# Side-chain replacements in a nanobody designed against a HigA antidote protein

Target, a HigA family addiction module antidote protein from Pseudomonadota: MTNITSLLVHPGEILRKEYLEPLNMSAGRLAKLLGVPRTRIERIASEQTSISTDTAFRLAKIYQTTPEFWMSMQTSHDLKLAKNQVDVSQIEVLGNLIA

Starting nanobody (VHH), numbered sequentially along its chain: QVQLVESGGGLVQAGGSLRLSCAASGFHFSFYNMAWFRRAPGKEREFVAAIRWNPGETYYTDSVKGRFTISRDHAKNTVSLQMNSLRPEDTAVYYCARPRIITNNVAPEYFAYWGQGTRVTVSA

Predicted starting complex, target first:
Amino acid sequence: MTNITSLLVHPGEILRKEYLEPLNMSAGRLAKLLGVPRTRIERIASEQTSISTDTAFRLAKIYQTTPEFWMSMQTSHDLKLAKNQVDVSQIEVLGNLIA
Amino acid sequence: QVQLVESGGGLVQAGGSLRLSCAASGFHFSFYNMAWFRRAPGKEREFVAAIRWNPGETYYTDSVKGRFTISRDHAKNTVSLQMNSLRPEDTAVYYCARPRIITNNVAPEYFAYWGQGTRVTVSA
């Protein structure tokens, strides 16, 4: 029933507020544990870059979540932002299946 | 700040029913597994039931299967435990619990935040 897409939450905020802060863990420490460059985690946590599939798998392993949890959150955030920026008003629905 | 407040405990005769409720606040409730634990007099706290945040799968200790039902209400940020066919051995303080982090693992050791508990007494 609960749908991650119903929440406008930046993935970097979740990483900071629900993982780094409660565990008293720095982005640098997490990057070392994940085997990735420190800047990758820092940029995600500061909401400057999106979470890649590679990062989603690594986060899912260490925290025992799923890659889908991370990617769905990223997708939901991106779609909500795009809704305010992408203009589709000039695109007509293909075919009129409902008369 | 994480807050878990249990209610609905009381005195009930064996064979009776109670419904416990837990009001949750201070965190993104919908992303967390939730659980009920209990502590009987002179015993360690033990796992009773858990509900996964997604897809909402439920888990029960063997002694309560078929009698207890855990459920959650994402709109009200509550988790509930319907207890039917109560027995004297169900007498305990019941605790609502949340894991330390968002995870799909429902193992009892992941649960780190607790309410104050609500007392259930089942008389013979």

The target site combines hydrophobic residues, including I4, L7, I14, Y19, L23, Y63 and F69, with polar E18 and Q64. The nanobody's CDR1 and CDR2 loops lie toward target I4, while CDR3 reaches across target Y19 and L23 to Q64. All structures and binding outcomes here are computed, and none has been checked by experiment.

Each mutant is made from, and compared with, the best design so far, called the template.

## F to Q at position 31

What happens when an aromatic ring in CDR1 gives way to an amide?

Result: The modelled interaction gets much weaker. Binder F31 rests against target I4, L7 and I14, whereas the mutant cannot be placed reliably. Glutamine is probably too polar for this patch.

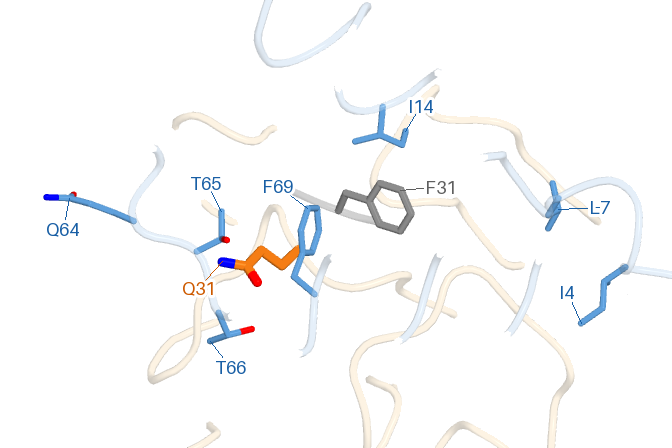
F to Q at position 31 near target I4, L7 and I14, with the old side chain gray, the new one orange and target residues blue. Dashes in these pictures mark polar contacts in a single prediction; the discussion ignores those that don't recur across predictions.

## N to D at position 105

How does an acid compare with an amide of the same shape in CDR3?

Result: The replacement is predicted to be strongly deleterious. Binder N105 hydrogen-bonds to target Q64, and with aspartate no dependable complex emerges. Losing the side-chain hydrogen-bond donor or adding a charge may be responsible.

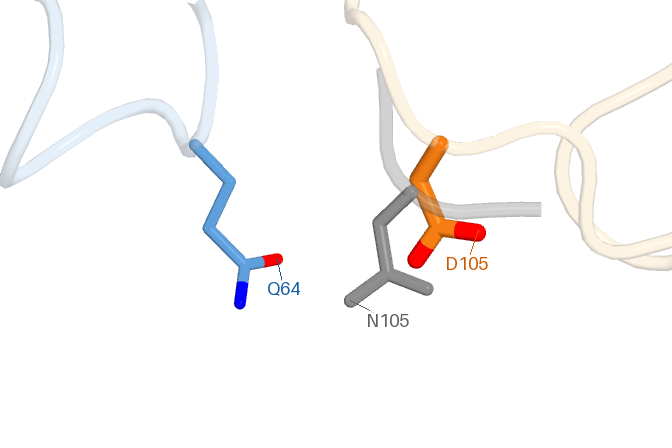
N to D at position 105, beside target Q64.

## I to W at position 102

What does a larger hydrophobic residue do here in CDR3?

Result: It is expected to reduce affinity sharply. Binder I102 nestles among target E18, Y19 and F69, with a backbone hydrogen bond to Y19. The mutant's placement is uncertain, but tryptophan plausibly overfills this space.

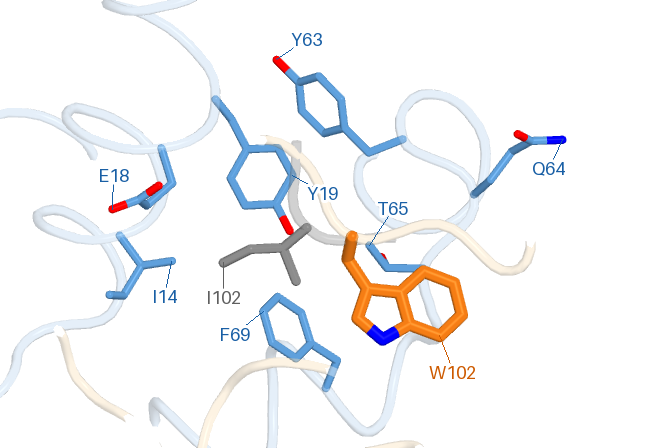
I to W at position 102, among target E18, Y19 and F69.

## F to L at position 31

How does leucine fare in place of the CDR1 phenylalanine?

Result: This mutant is predicted to bind much more tightly and becomes the template. Binder L31 keeps the contacts with target I4 and L7 but gives up I14. A smaller, still hydrophobic side chain may let the loop settle more comfortably.

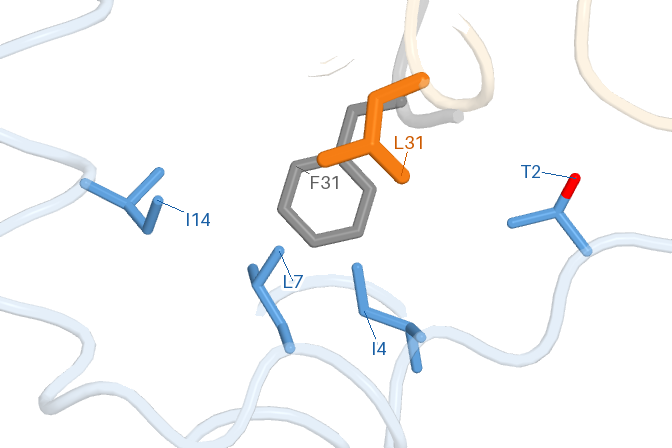
F to L at position 31, near target I4, L7 and I14.

## I to V at position 101 and N to W at position 105

What if one CDR3 side chain shrinks while another grows?

Result: Predicted binding is far weaker. In the template, binder I101 lies against target Y19 and L23, and binder N105 only grazes target Q64. The mutant has no reliable binding mode, and either replacement could be the cause.

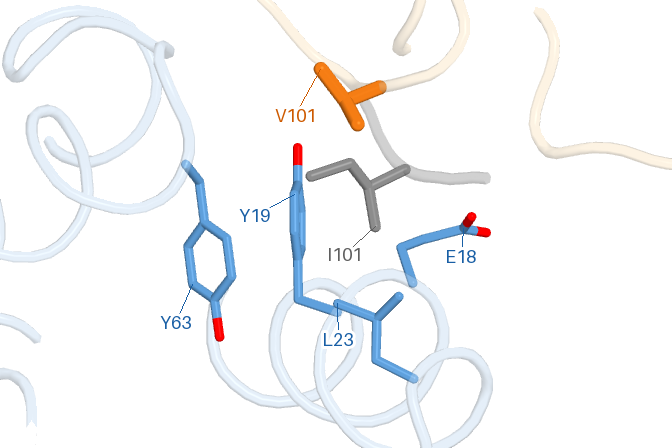
I to V at position 101, near target Y19, L23 and Y63.

## Y to L at position 110

What follows when this CDR3 tyrosine becomes leucine?

Result: The replacement is expected to enhance affinity and is carried forward. Binder Y110 merely brushes target Q64, and L110 has no lasting target contact, so the contacts do not explain the gain.

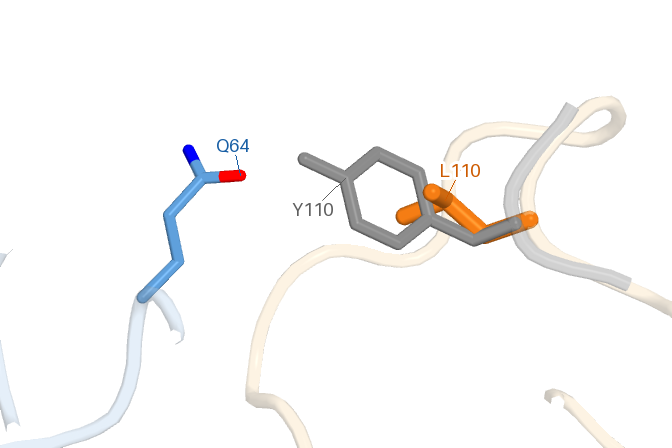
Y to L at position 110, with target Q64.

## I to H at position 101 and N to L at position 105

What if one CDR3 position turns polar and another hydrophobic?

Result: Together they are predicted to be highly deleterious. Binder I101 sits against target Y19, L23 and Y63, while binder N105 touches and hydrogen-bonds to target Q64. The mutant's contacts cannot be trusted. Both replacements seem chemically mismatched, but their effects are inseparable here.

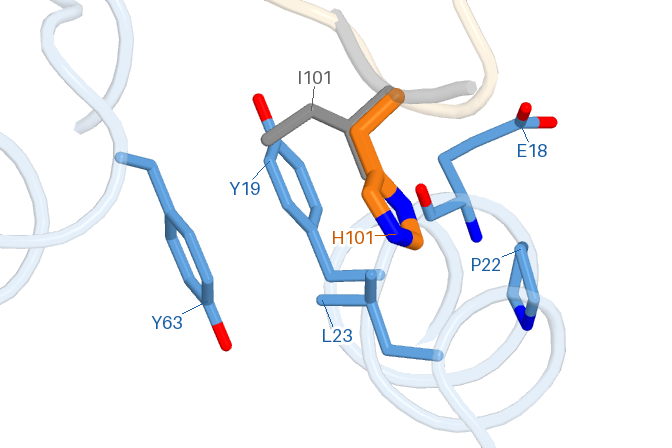
I to H at position 101, overlaid on the template's pose near target Y19, L23 and Y63.

## H to F at position 28

How does a nonpolar ring compare with histidine in CDR1?

Result: The replacement is predicted to be roughly neutral, and the template stands. Binder H28 touches target L7, and F28 also reaches target I14 and E18. Extra contact alone evidently need not strengthen the modelled interaction.

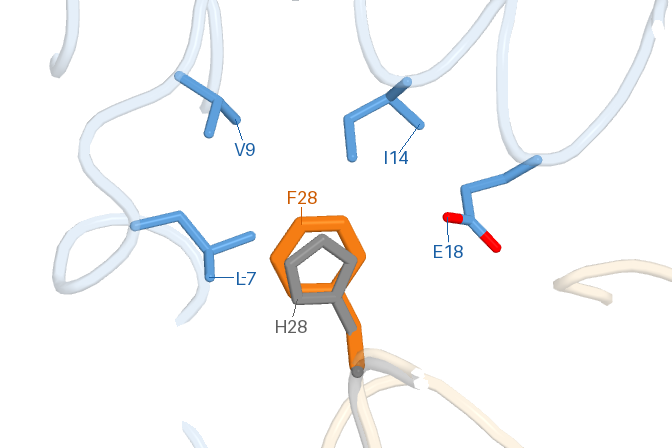
H to F at position 28, near target L7, I14 and E18.

## I to Y at position 101

What does an aromatic side chain do at this CDR3 position?

Result: The mutant is predicted to bind far more weakly. Binder I101 fits against target Y19, L23 and Y63, while tyrosine yields no convincing complex. Its long, hydroxyl-tipped ring may not suit this hydrophobic surface.

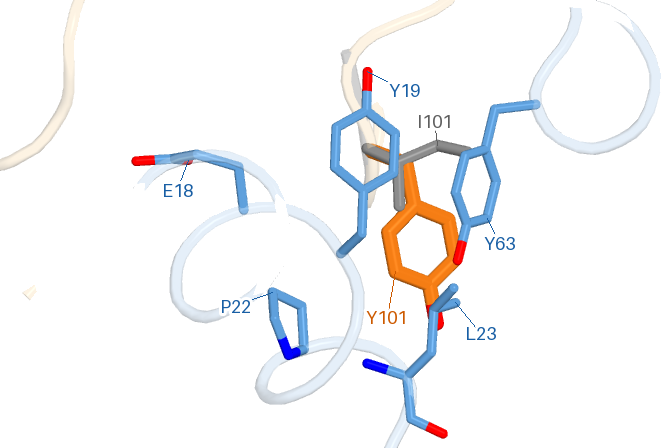
I to Y at position 101, overlaid on the template's pose beside target Y19, L23 and Y63.

## T to L at position 103

What comes of exchanging a small polar CDR3 residue for leucine?

Result: Expected affinity falls steeply. Binder T103 hydrogen-bonds to the backbone of target Y63 and Q64. Leucine lacks the hydroxyl for this, which may be why the mutant finds no clear placement.

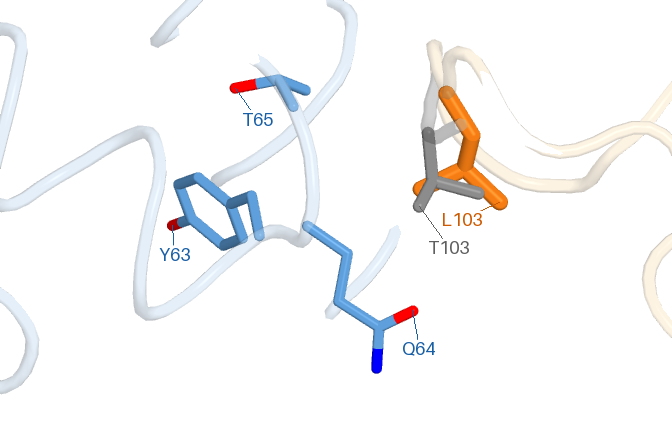
T to L at position 103, near target Y63, Q64 and T65.

## I to N at position 102 and T to Y at position 103

How do an amide and an aromatic ring fare side by side in CDR3?

Result: The modelled interaction weakens greatly, leaving the new contacts uncertain. Binder I102's nonpolar contact with target Y19 and F69 and binder T103's bonds to the target backbone are both at stake, so neither replacement can be singled out.

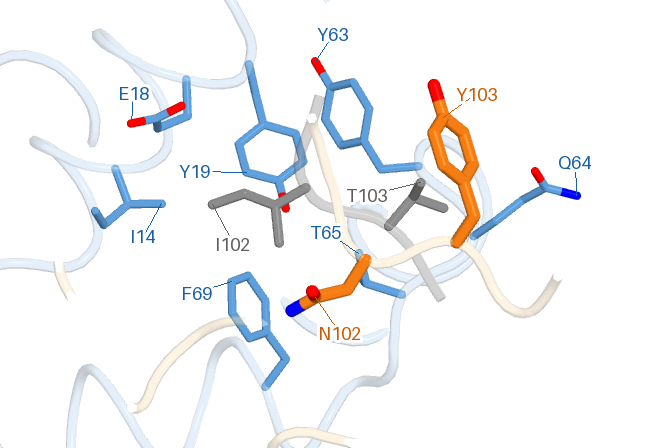
I to N at position 102 and T to Y at position 103, with target Y19, Y63, Q64 and F69.

## R to Y at position 100 and T to A at position 103

What if CDR3 trades arginine for tyrosine and threonine for alanine?

Result: The pair is expected to reduce affinity greatly. Binder R100 leans on target P22 in the template, but the mutant's arrangement is unresolved. Alanine cannot supply binder T103's side-chain hydrogen bonds, a plausible cause, though position 100 may contribute.

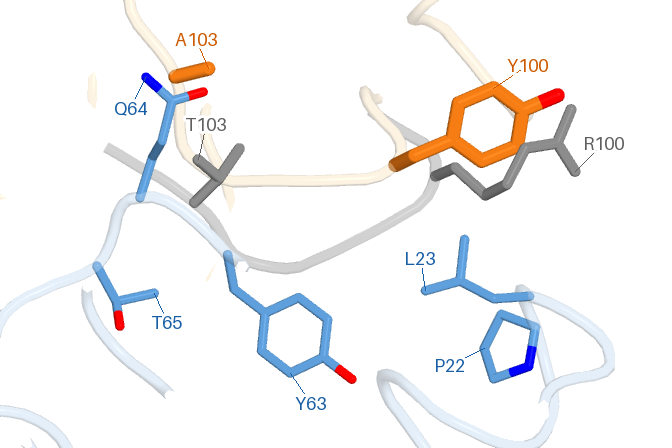
R to Y at position 100 and T to A at position 103, overlaid on the template's pose near target P22, Y63 and Q64.

## L to I at position 31

Does it matter where this CDR1 side chain branches?

Result: The mutant is predicted to bind more weakly. Binder L31 contacts target I4 in this template, whereas I31 meets target L7 and F69. Elsewhere, binder S30 loses its packing against target T2, as does binder I101 against target Y63. Branching nearer the backbone may nudge the nanobody out of position.

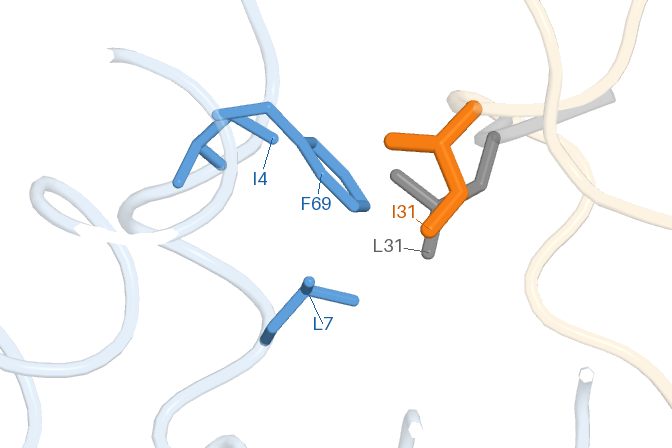
L to I at position 31, among target I4, L7 and F69.

## H to R at position 28 and P to D at position 55

What happens with a positive charge added to CDR1 and a negative one to CDR2?

Result: The pair is predicted to be beneficial, and both join the template. Where binder H28 touched target L7, R28 forms salt bridges with target E13 and E18 and lies along I14. Binder position 55 has no persistent target contact before or after, and binder S30 stops packing against target T2. The salt bridges offer a plausible explanation, but neither replacement is tested alone.

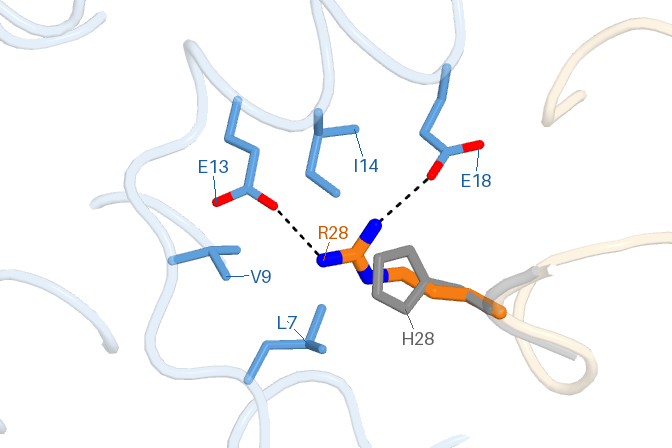
H to R at position 28, near target L7, E13, I14 and E18.

## W to T at position 53 and I to K at position 101

How does a smaller CDR2 residue combine with a lysine in CDR3?

Result: Much weaker binding is predicted, with no trustworthy geometry. Binder W53 contacts target T2 and F69, with a backbone hydrogen bond to T2, and binder I101 covers target Y19, L23 and Y63. Removing the ring or putting charge against a hydrophobic patch could each be costly.

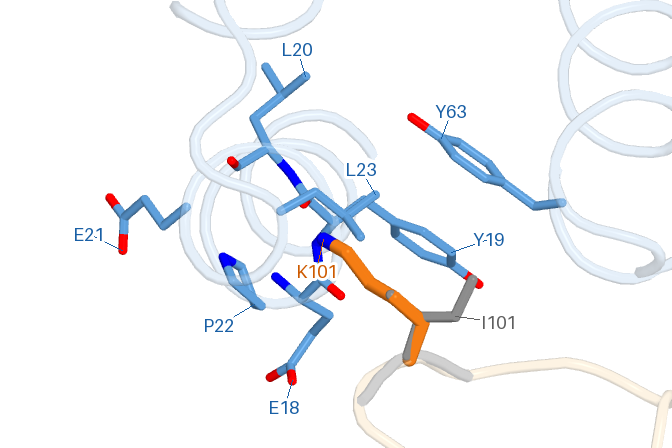
I to K at position 101, overlaid on the template's pose near target Y19, L23 and Y63.

## I to M at position 102

How does an unbranched hydrophobic residue behave here in CDR3?

Result: Methionine is predicted to be strongly deleterious. Binder I102 contacts target E18 and F69 and makes a backbone hydrogen bond to target Y19, while the mutant cannot be positioned with confidence. Alongside the tryptophan result, this suggests that shape matters as well as hydrophobicity.

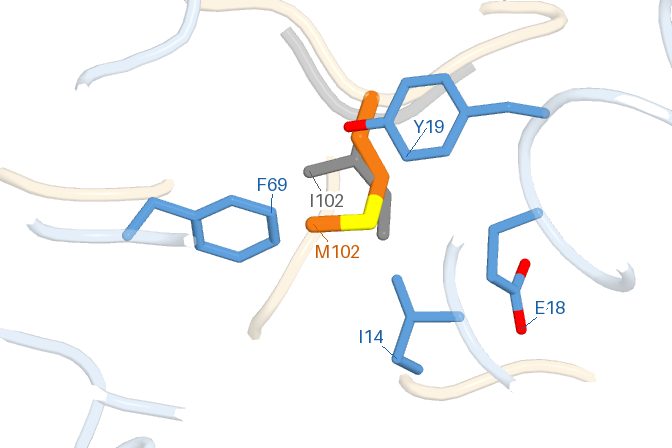
I to M at position 102, overlaid on the template's pose among target E18, Y19 and F69.

## What does this target want from a binder?

The best design of the series carries H to R at position 28, F to L at position 31, P to D at position 55 and Y to L at position 110. It is predicted to bind much more tightly than the start, with a confidently modelled interface.

Its sequence: QVQLVESGGGLVQAGGSLRLSCAASGFRFSLYNMAWFRRAPGKEREFVAAIRWNDGETYYTDSVKGRFTISRDHAKNTVSLQMNSLRPEDTAVYYCARPRIITNNVAPELFAYWGQGTRVTVSA

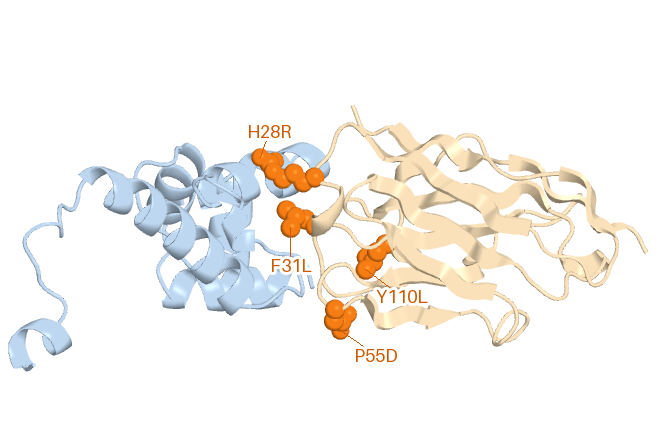
The whole final complex, with the target pale blue, the binder pale orange and side chains that differ from the start as orange spheres.

In CDR3, the predictions favor compact, branched hydrophobic residues, I101 and I102, against the target surface formed by Y19, L23, Y63 and F69. Beside them they favor small, neutral hydrogen-bonding side chains: binder T103 for the target backbone and binder N105 for target Q64. Binder N104 adds a backbone-to-backbone bond with that glutamine.

In CDR1, they favor leucine at position 31, near target L7. Binder R28 complements acidic target E13 and E18, although its predicted benefit is seen only together with binder D55. Binder Y32 hydrogen-bonds to target E18, binder W53 covers target T2 and F69, and binder R100 lies against target P22 and L23, but none is varied alone. Leucine is preferred to tyrosine at binder position 110 without an evident contact to explain it.

The predictions argue against glutamine or isoleucine at binder position 31, tyrosine at 101, bulkier or more flexible residues at 102, a nonpolar residue in place of T103, and an acid at 105.